The target is a bacterial protein containing a DUF1643 domain, and the binder is an 88-residue minibinder.

Target sequence: MSIVSRSAELSPCGKYRYLLTRTLADGAGTCVFVMLNPSTADHTVDDQTIRQCIGFAGAWRFRRVEVVNLFAWRATLPRDMLAAIDPVGPAGDDWLLRAARGGDRIVCAWGEHGRHRGRGDTVRRLLIDNGHQLHHLGLTKGHQQPRHPLYLARDTALQVWA

Starting binder: FDGIDFDALSEEEYRRVVRRLERELWREFKRFLRKNGLSELLEGIDNLKQFQDSFLKLSQEEREEYLDDEEFYDFMLLVPFVNNLKAR

Backbone model:
């Protein structure tokens, strides 16, 4: 799968990443992944999580992949994000809504930590109340959170989050 | 680990820091696995890359059962981060 462009939208201070974009050579439309938080990797580097998102979107024949987050605070370890004073960021909800409006498919995949500060429930309600249909790749057995795509098989069934 | 500015390091400093990080993470992960009665997962496994490769060979049902534990999950999210640093 060939990536023809890469970009990211960071806060001026660099502590928040509100959007990561990858455009593929083939396909059509936009697939939006709603994840937990960005890593500290910059907009030119794809970690294995981002590669998995691209892999799913490419298999579904999307051209544009967008990643937005429950918490825009950049941290490598989830515990460092969980300890941040304002992990969401002042533009977090705006970027979530902007991505959802432009998305042809919205896939939630933030894992069990999405329960932190009730943020997963808040974002789910925000997107549904604005008319968006959500999907996931399975729910965790513990607290029914949408599974993170890392370590899921590429043929994992996409499901509507009712 | 977020206190490290990897872009500010010399090539030699970068390699030394990444090796130390990998060693510390691997040691902590092995301790976690043994403490929780999961040491069988370490059979024939010498490093994080080998662990990840072995984990991917499990069925998806088995992987999901392990990943439902938040601490196990957090370790497994760090594995690709370290692997990416080593690939630079």
């Amino acid at each position: 799968m060939s990536i023809v462009s890469r970009s990211a939208e960071l806060s001026p201070c660099g502590k928040y990443r509100y959007l990561l974009t990858r455009t593929l050579a083939d396909g059509a439309g936009t697939c939006v992944f709603v994840m937990l938080n960005p890593s500290t990797a910059d907009h030119t580097v794809d970690d294995q999580t981002i590669r998995q998102c691209i892999g799913f979107a490419g298999a579904w024949r999307f051209r544009r992949v967008e990643v937005v987050n429950l918490f825009a605070w950049r941290a490598t370890l989830p515990r460092d994000m969980l300890a941040a004073i304002d992990p969401v960021g002042p533009a977090g909800d705006d970027w979530l809504l902007r991505a959802a409006r432009g998305g042809d498919r919205i896939v939630c995949a933030w894992g069990e930590h999405g329960r932190h500060r009730g943020r997963g429930d808040t974002v789910r309600r925000l997107l549904i109340d604005n008319g968006h249909q959500l999907h996931h790749l399975g729910l965790t057995k513990g607290h029914q959170q949408p599974r993170h795509p890392l370590y899921l098989a590429r043929d994992t069934a996409l499901q509507v989050w009712a | 680990f977020d206190g490290i500015d990897f872009d500010a390091l010399s090539e030699e400093e970068y390699r030394r820091v990444v090796r130390r990080l990998e060693r510390e993470l691997w040691r902590e992960f092995k301790r976690f696995l043994r403490k929780n009665g999961l040491s069988e997962l370490l059979e024939g496994i010498d490093n994080l890359k080998q662990f990840q490769d072995s984990f991917l060979k499990l069925s998806q049902e088995e992987r999901e059962e392990y990943l439902d534990d938040e601490e196990f999950y957090d370790f497994m999210l760090l594995v690709p981060f370290v692997n990416n640093l080593k690939a630079r």

The site is a mix of loops and helices. Target Tyr151 meets several binder residues, while the basic Lys141 and Arg147, the histidines 113 and 148, Gln48 and the stretch around Thr76 complete much of the target's surface. The binder faces them mainly with helices 3, 4 and 5.

Every structure here is predicted, and every binding outcome is inferred from those models rather than measured. Each design is made from, and compared with, the best one so far, called the reference. Swapped residues always belong to the binder.

## Design 1

Q: With tryptophan in place of Asp68, does the binder gain or lose predicted affinity compared with the start?

A: It loses predicted affinity, so the start remains the reference. Asp68, on helix 4, forms a salt bridge with target Arg147 and a hydrogen bond to the backbone of target Lys141. Tryptophan still rests against Lys141 but makes neither polar link, which probably accounts for the loss.

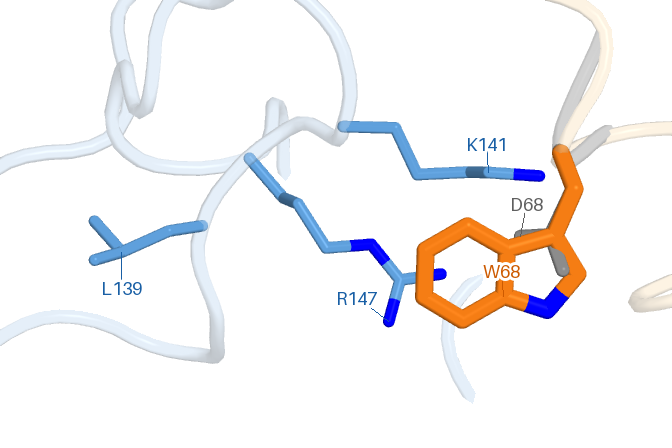
Tryptophan (orange) in place of Asp68 (gray, overlaid on the new pose), with target Leu139, Lys141 and Arg147 in blue. The close-ups each come from a single predicted structure, whose polar contacts are dashed; only those that persist from model to model count as bonds in the text.

## Design 2

Q: Is predicted binding gained or reduced with valine in place of Glu64?

A: Gained in the model, and this becomes the reference. Valine gives up a salt bridge from helix 4 to target Arg147 but still lies against that residue. Helix 5 adds contacts with target His113, His148 and Pro78, so a better overall fit may outweigh the lost charge pair.

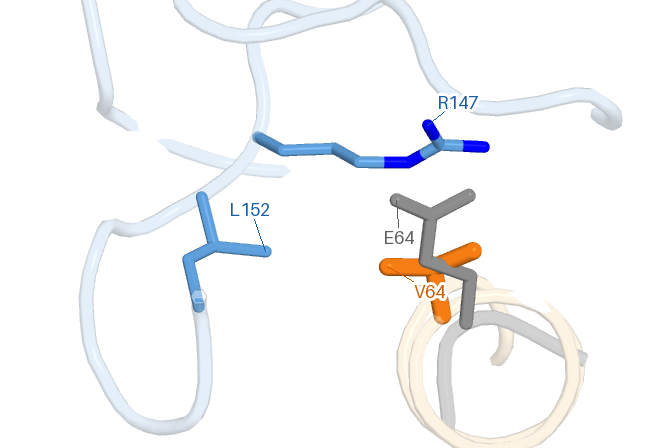
Valine in place of Glu64, beside target Arg147 and Leu152.

## Design 3

Q: Any predicted binding penalty from valine in place of Leu56?

A: None is predicted, and no bonus either, so the reference stands. Both side chains reach from helix 3 to target Tyr151, and the shorter one appears to be enough.

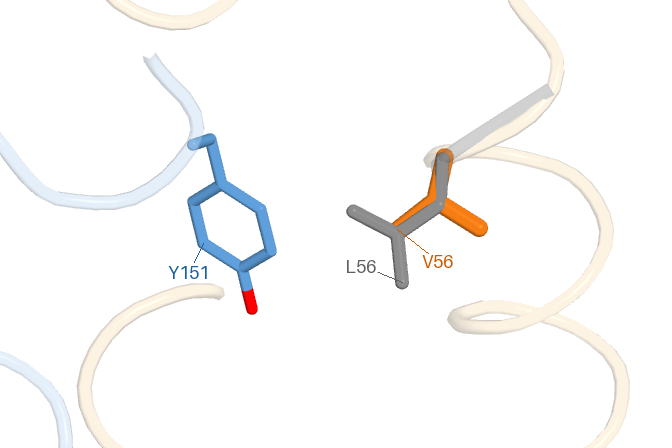
Valine in place of Leu56, beside target Tyr151.

## Design 4

Q: With asparagine in place of both Gln60 and Arg63, is the computed effect on affinity positive, negative or null?

A: Strongly negative in the prediction, and neither swap is kept. In the reference, Gln60 touches target Leu152 and hydrogen-bonds to Thr156 and the Ala153 backbone, while Arg63 bonds to the backbone of target Tyr151. Asparagines may be too short to make these links from helix 4, but the variant cannot be placed reliably, and this design does not separate the swaps.

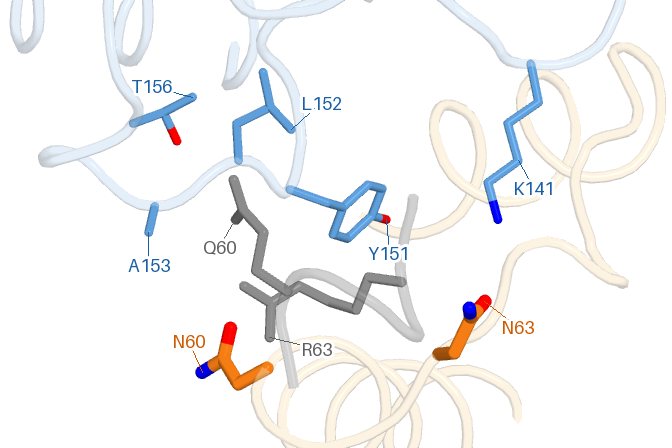
Asparagines in place of Gln60 and Arg63, overlaid on the earlier pose near target Tyr151, Leu152, Ala153 and Thr156.

## Design 5

Q: Is modelled binding impaired by glutamate in place of Arg63?

A: Yes, it is predicted to be severely impaired, and Arg63 stays. Arginine can donate a hydrogen bond to the backbone of target Tyr151, which the shorter, negatively charged glutamate cannot. No dependable pose emerges, suggesting that this arginine helps anchor the binder.

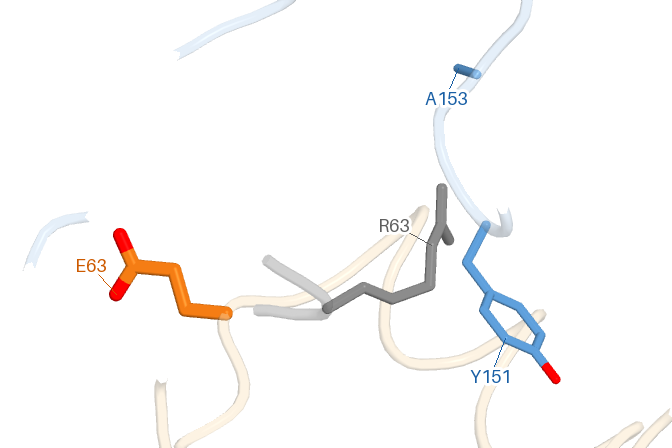
Glutamate in place of Arg63, overlaid on the earlier pose near target Tyr151 and Ala153.

## Design 6

Q: Does the variant with glutamine in place of Leu77 gain or lose predicted affinity?

A: Neither; predicted affinity is conserved, and leucine stays. Both residues sit against target Pro78 from helix 5, so this contact does not seem to require a purely hydrophobic side chain.

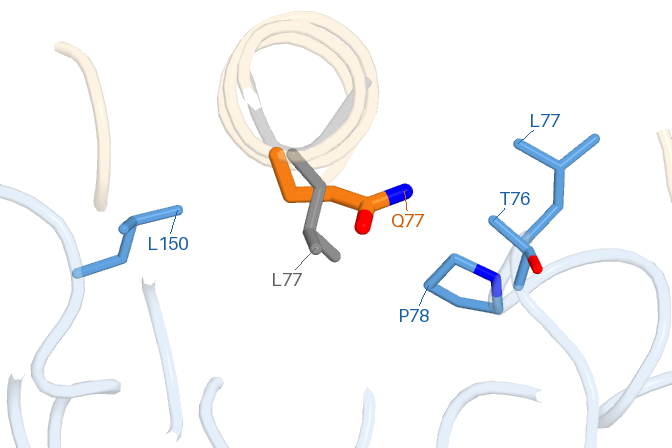
Glutamine in place of binder Leu77, near target Thr76, Leu77, Pro78 and Leu150.

## Design 7

Q: Is computed binding gained or reduced with alanine in place of Pro80?

A: Gained, by prediction, making this the new reference. Proline touches target Gln48 and Leu150. Alanine keeps only the Gln48 contact, but binder Gln52 now meets target Tyr151 and hydrogen-bonds to it. Proline lacks the backbone NH that a helix uses, so alanine may let helix 5 settle more comfortably.

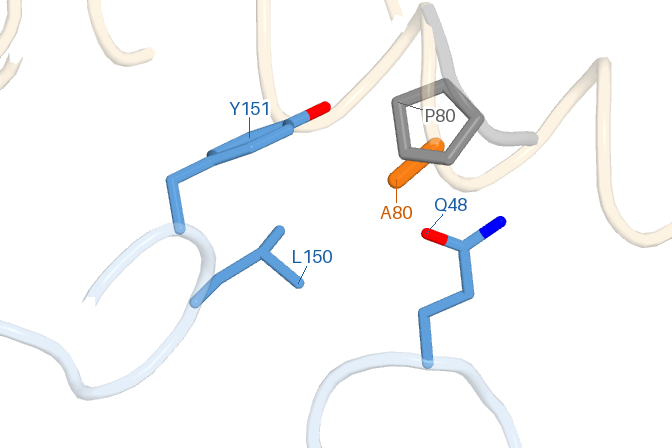
Alanine in place of Pro80, near target Gln48, Leu150 and Tyr151.

## Design 8

Q: Any expected binding penalty from lysine in place of Asn84?

A: The model shows neither penalty nor bonus, and the reference is unchanged. Asn84, on helix 5, hydrogen-bonds to target Arg51. Lysine bonds instead to the backbone of target Asp46 while bringing a positive charge near Arg51, effects that may cancel.

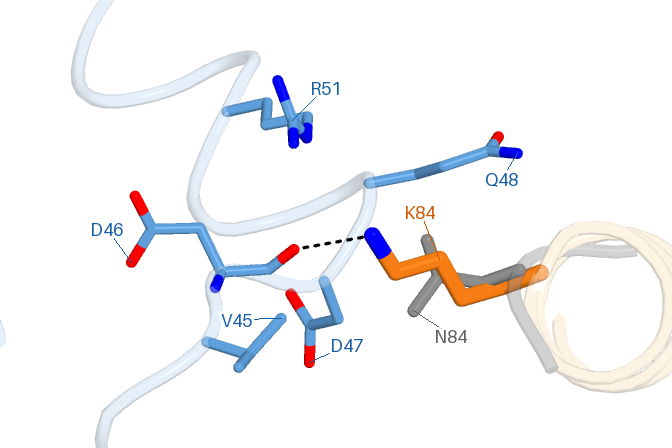
Lysine in place of Asn84, near target Asp46, Asp47, Gln48 and Arg51.

## Design 9

Q: Is the effect of tyrosine in place of Leu77 on predicted affinity positive, negative or null?

A: Null in the prediction, so leucine is retained. The side chain trades target Pro78 for Thr76, and binder Ala80 picks up target Leu150. The position apparently has room for an aromatic ring without benefiting from it.

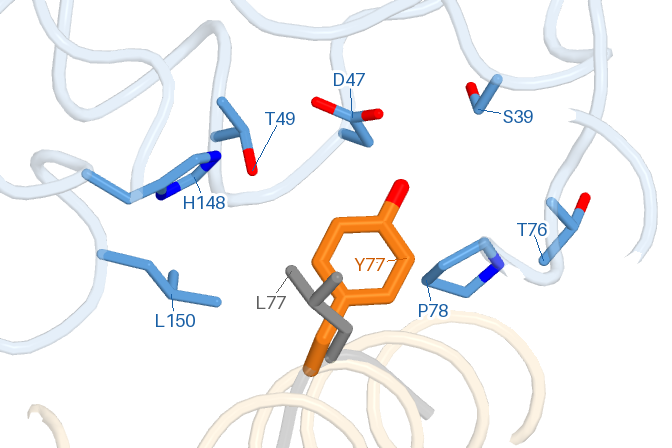
Tyrosine in place of Leu77, near target Thr76, Pro78, His148 and Leu150.

## Design 10

Q: Is predicted binding impaired by glutamate in place of both Asp2 and Asn84?

A: No, predicted binding is preserved, and the reference stands. Asp2, in a loop, touches target Ala75 and hydrogen-bonds to Thr76. Glu2 loses these contacts and remains near the like-charged target Asp80. Glu84 exchanges a hydrogen bond with target Arg51 for a salt bridge and also bonds to target Gln48. A gain at one end may offset a loss at the other.

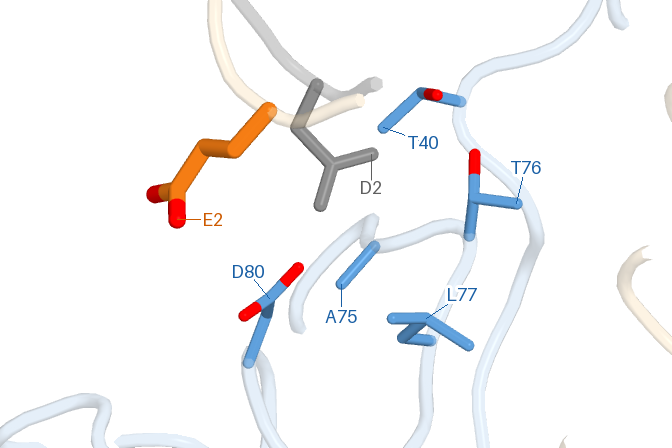
Glutamate in place of Asp2, near target Thr40, Ala75, Thr76 and Asp80.

## Design 11

Q: With tyrosine in place of Phe6 and aspartate in place of Asn84, does the binder gain or lose modelled affinity?

A: It gains modelled affinity, and both swaps enter the reference. Where asparagine offered a hydrogen bond to target Arg51, Asp84 forms a salt bridge, and it also bonds to the side chain and backbone of target Gln48. The backbone of binder Ala80 now bonds to Gln48 too. Loop position 6 makes no lasting target contact with either ring, so Asp84 is the likelier cause, though it is not tested alone.

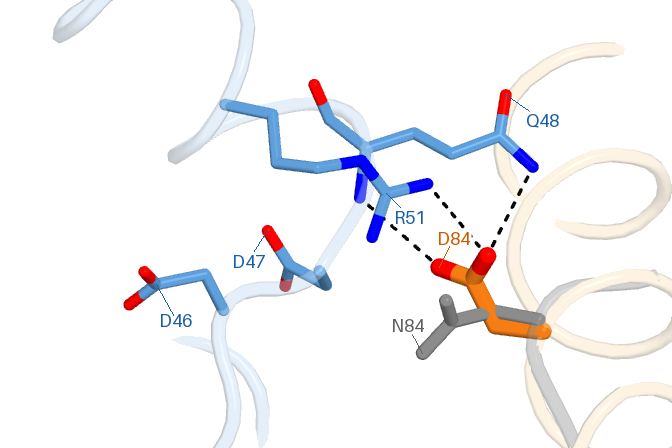
Aspartate in place of Asn84, near target Asp46, Asp47, Gln48 and Arg51.

## Design 12

Q: Is predicted binding gained or reduced with tyrosine in place of Asp2 and phenylalanine in place of Ala80?

A: Reduced in the model, and both are dropped. Tyr2 leans on target Thr76 and Leu77 but lacks aspartate's hydrogen bonds to target Thr40 and Thr76. Phe80 adds contacts with target Leu150 and Tyr151, yet binder positions 52 and 80 lose their hydrogen bonds to target Gln48. Bulk seems a poor substitute for these polar links, though either swap could be responsible.

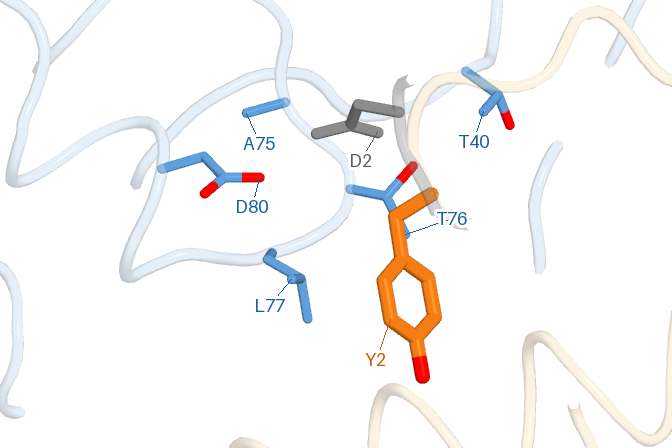
Tyrosine in place of Asp2, near target Thr40, Ala75, Thr76 and Leu77.

## Design 13

Q: Any computed binding penalty from asparagine in place of Gln60?

A: None is computed, nor any bonus, and glutamine stays. Asparagine keeps the hydrogen bond to the backbone of target Ala153 while letting go of Leu152 and Thr156. Although the reference has since changed, this points to the loss of Arg63 as the main problem in design 4.

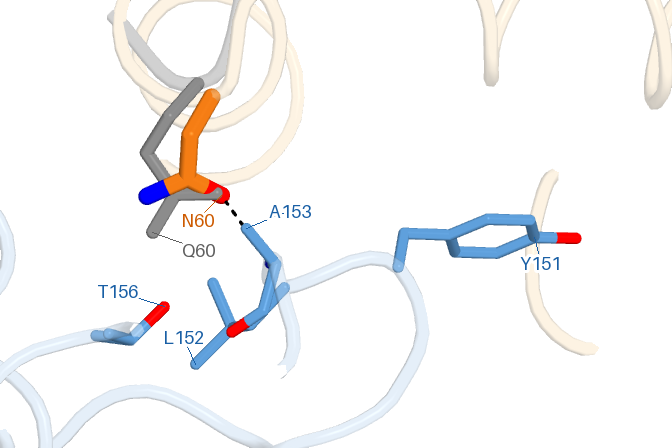
Asparagine in place of Gln60, near target Tyr151, Leu152, Ala153 and Thr156.

## Design 14

Q: With lysine in place of Phe55 and glutamate in place of Asp84, is the predicted effect on affinity positive, negative or null?

A: The predicted effect is sharply negative, and the reference holds. Phe55, on helix 3, normally lies against target Tyr151, while Asp84 engages target Gln48 and Arg51. The variant's position is too uncertain to show its contacts. Because design 10 tolerates Glu84, suspicion falls on exchanging an aromatic ring for a charge at position 55, but that swap is not isolated.

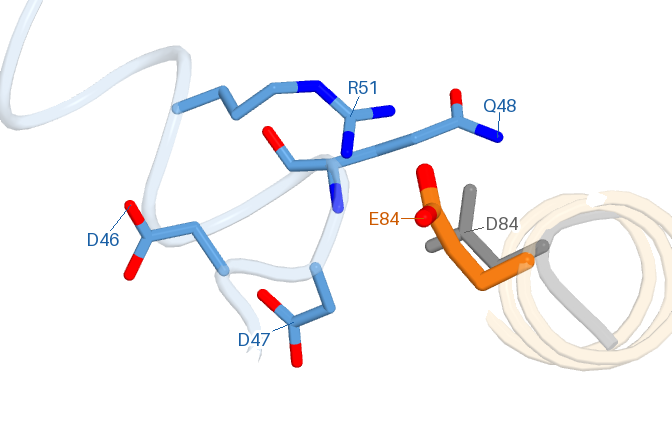
Glutamate in place of Asp84, overlaid on the earlier pose near target Gln48 and Arg51.

## Design 15

Q: Is modelled binding impaired by tyrosine in place of Gln60 and asparagine in place of Asp74?

A: Yes, heavily impaired in the model, and neither is kept. Tyr60 touches target Leu152 and Ala153 without glutamine's hydrogen bonds. Asp74, on helix 5, contacts target Pro78 and hydrogen-bonds to His113, whereas Asn74 only grazes that histidine. Polar links disappear in two places, and the share of each swap is unknown.

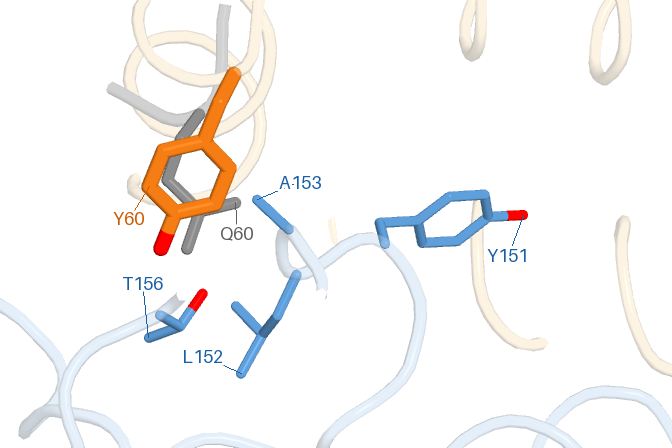
Tyrosine in place of Gln60, near target Tyr151, Leu152, Ala153 and Thr156.

## Design 16

Q: Does the variant with serine in place of Gln60 gain or lose computed affinity?

A: Neither; computed affinity is conserved, and the reference stays. Serine scarcely reaches target Ala153 and Thr156, so glutamine's hydrogen bonds to them look dispensable. The drop in design 15 therefore more plausibly reflects tyrosine's bulk, the loss of Asp74, or both.

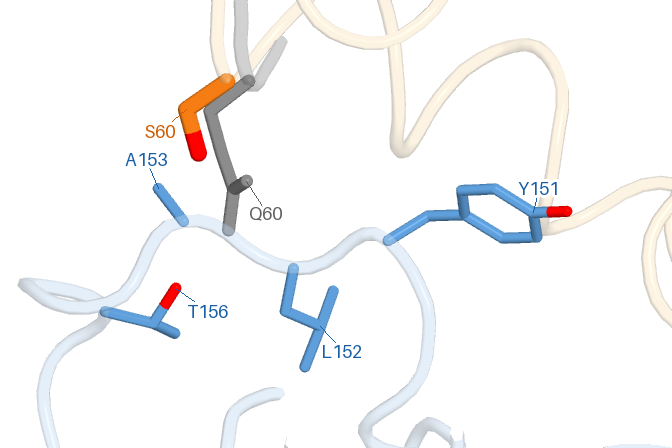
Serine in place of Gln60, near target Tyr151, Leu152, Ala153 and Thr156.

## Design 17

Q: Is expected binding gained or reduced with aspartate in place of Leu56 and histidine in place of Leu77?

A: Neither; it is predicted to be about the same, and the swaps are not carried forward. Binder positions 56 and 52 both lose touch with target Tyr151, while His77 trades target Pro78 for a hydrogen bond to the backbone of target Thr76. The new bond may compensate, or the lost contacts may matter little.

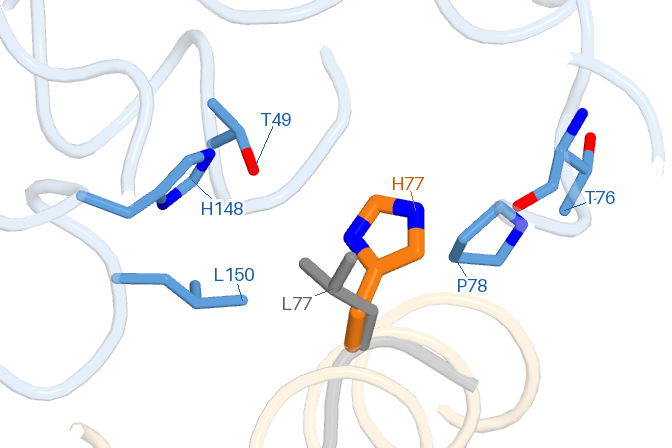
Histidine in place of Leu77, near target Thr76, Pro78, His148 and Leu150.

## Design 18

Q: Any predicted binding penalty from isoleucine in place of Asp68?

A: Yes, a predicted penalty, so aspartate stays. Isoleucine touches target Lys141 but forfeits the hydrogen bond to its backbone, the salt bridge with target Arg147 and the contact with target Thr140. As with tryptophan, a hydrophobic side chain seems ill suited to this basic patch.

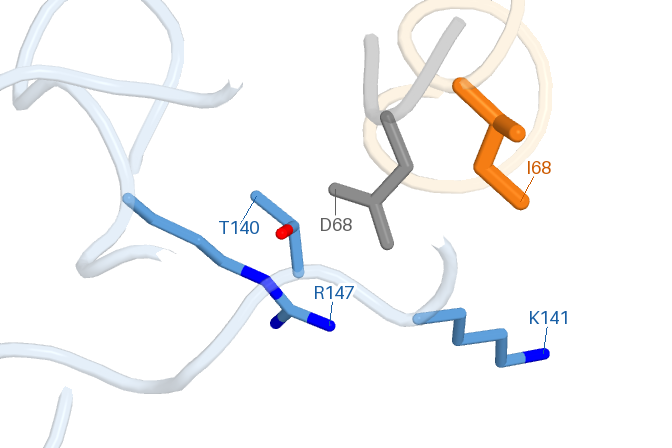
Isoleucine in place of Asp68, near target Thr140, Lys141 and Arg147.

## What the predictions favor

Design 11 is the best overall, with a confidently modelled interface and far better predicted binding than the start. It carries tyrosine in place of Phe6, valine in place of Glu64, alanine in place of Pro80 and aspartate in place of Asn84.

Final binder: FDGIDYDALSEEEYRRVVRRLERELWREFKRFLRKNGLSELLEGIDNLKQFQDSFLKLSQEERVEYLDDEEFYDFMLLVAFVNDLKAR

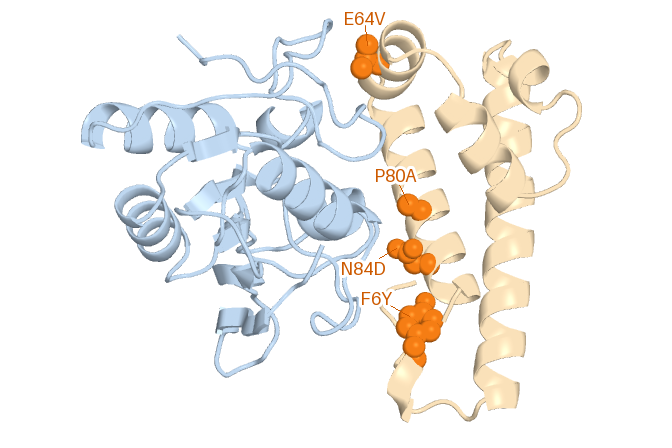
The final complex, with the target pale blue, the binder pale orange and side chains that differ from the start as orange spheres.

The predictions favor a binder with well-placed polar anchors. The clearest are arginine at 63, bonding to the backbone of target Tyr151, and aspartate at 68, facing target Lys141 and Arg147. Valine is preferred to glutamate at 64, and alanine to proline at 80. On the less certain evidence of paired swaps, the models also favor an aromatic ring at 55 against target Tyr151, aspartate at 74 beside target His113, and aspartate at 84 engaging target Gln48 and Arg51.

Binder positions 56 and 77 accept varied chemistry, and 60 accepts smaller polar residues. The predictions argue against an acid at 63 and hydrophobic residues at 68 and, more tentatively, against a charge at 55, removing the charge at 74, and large rings at 2, 60 or 80.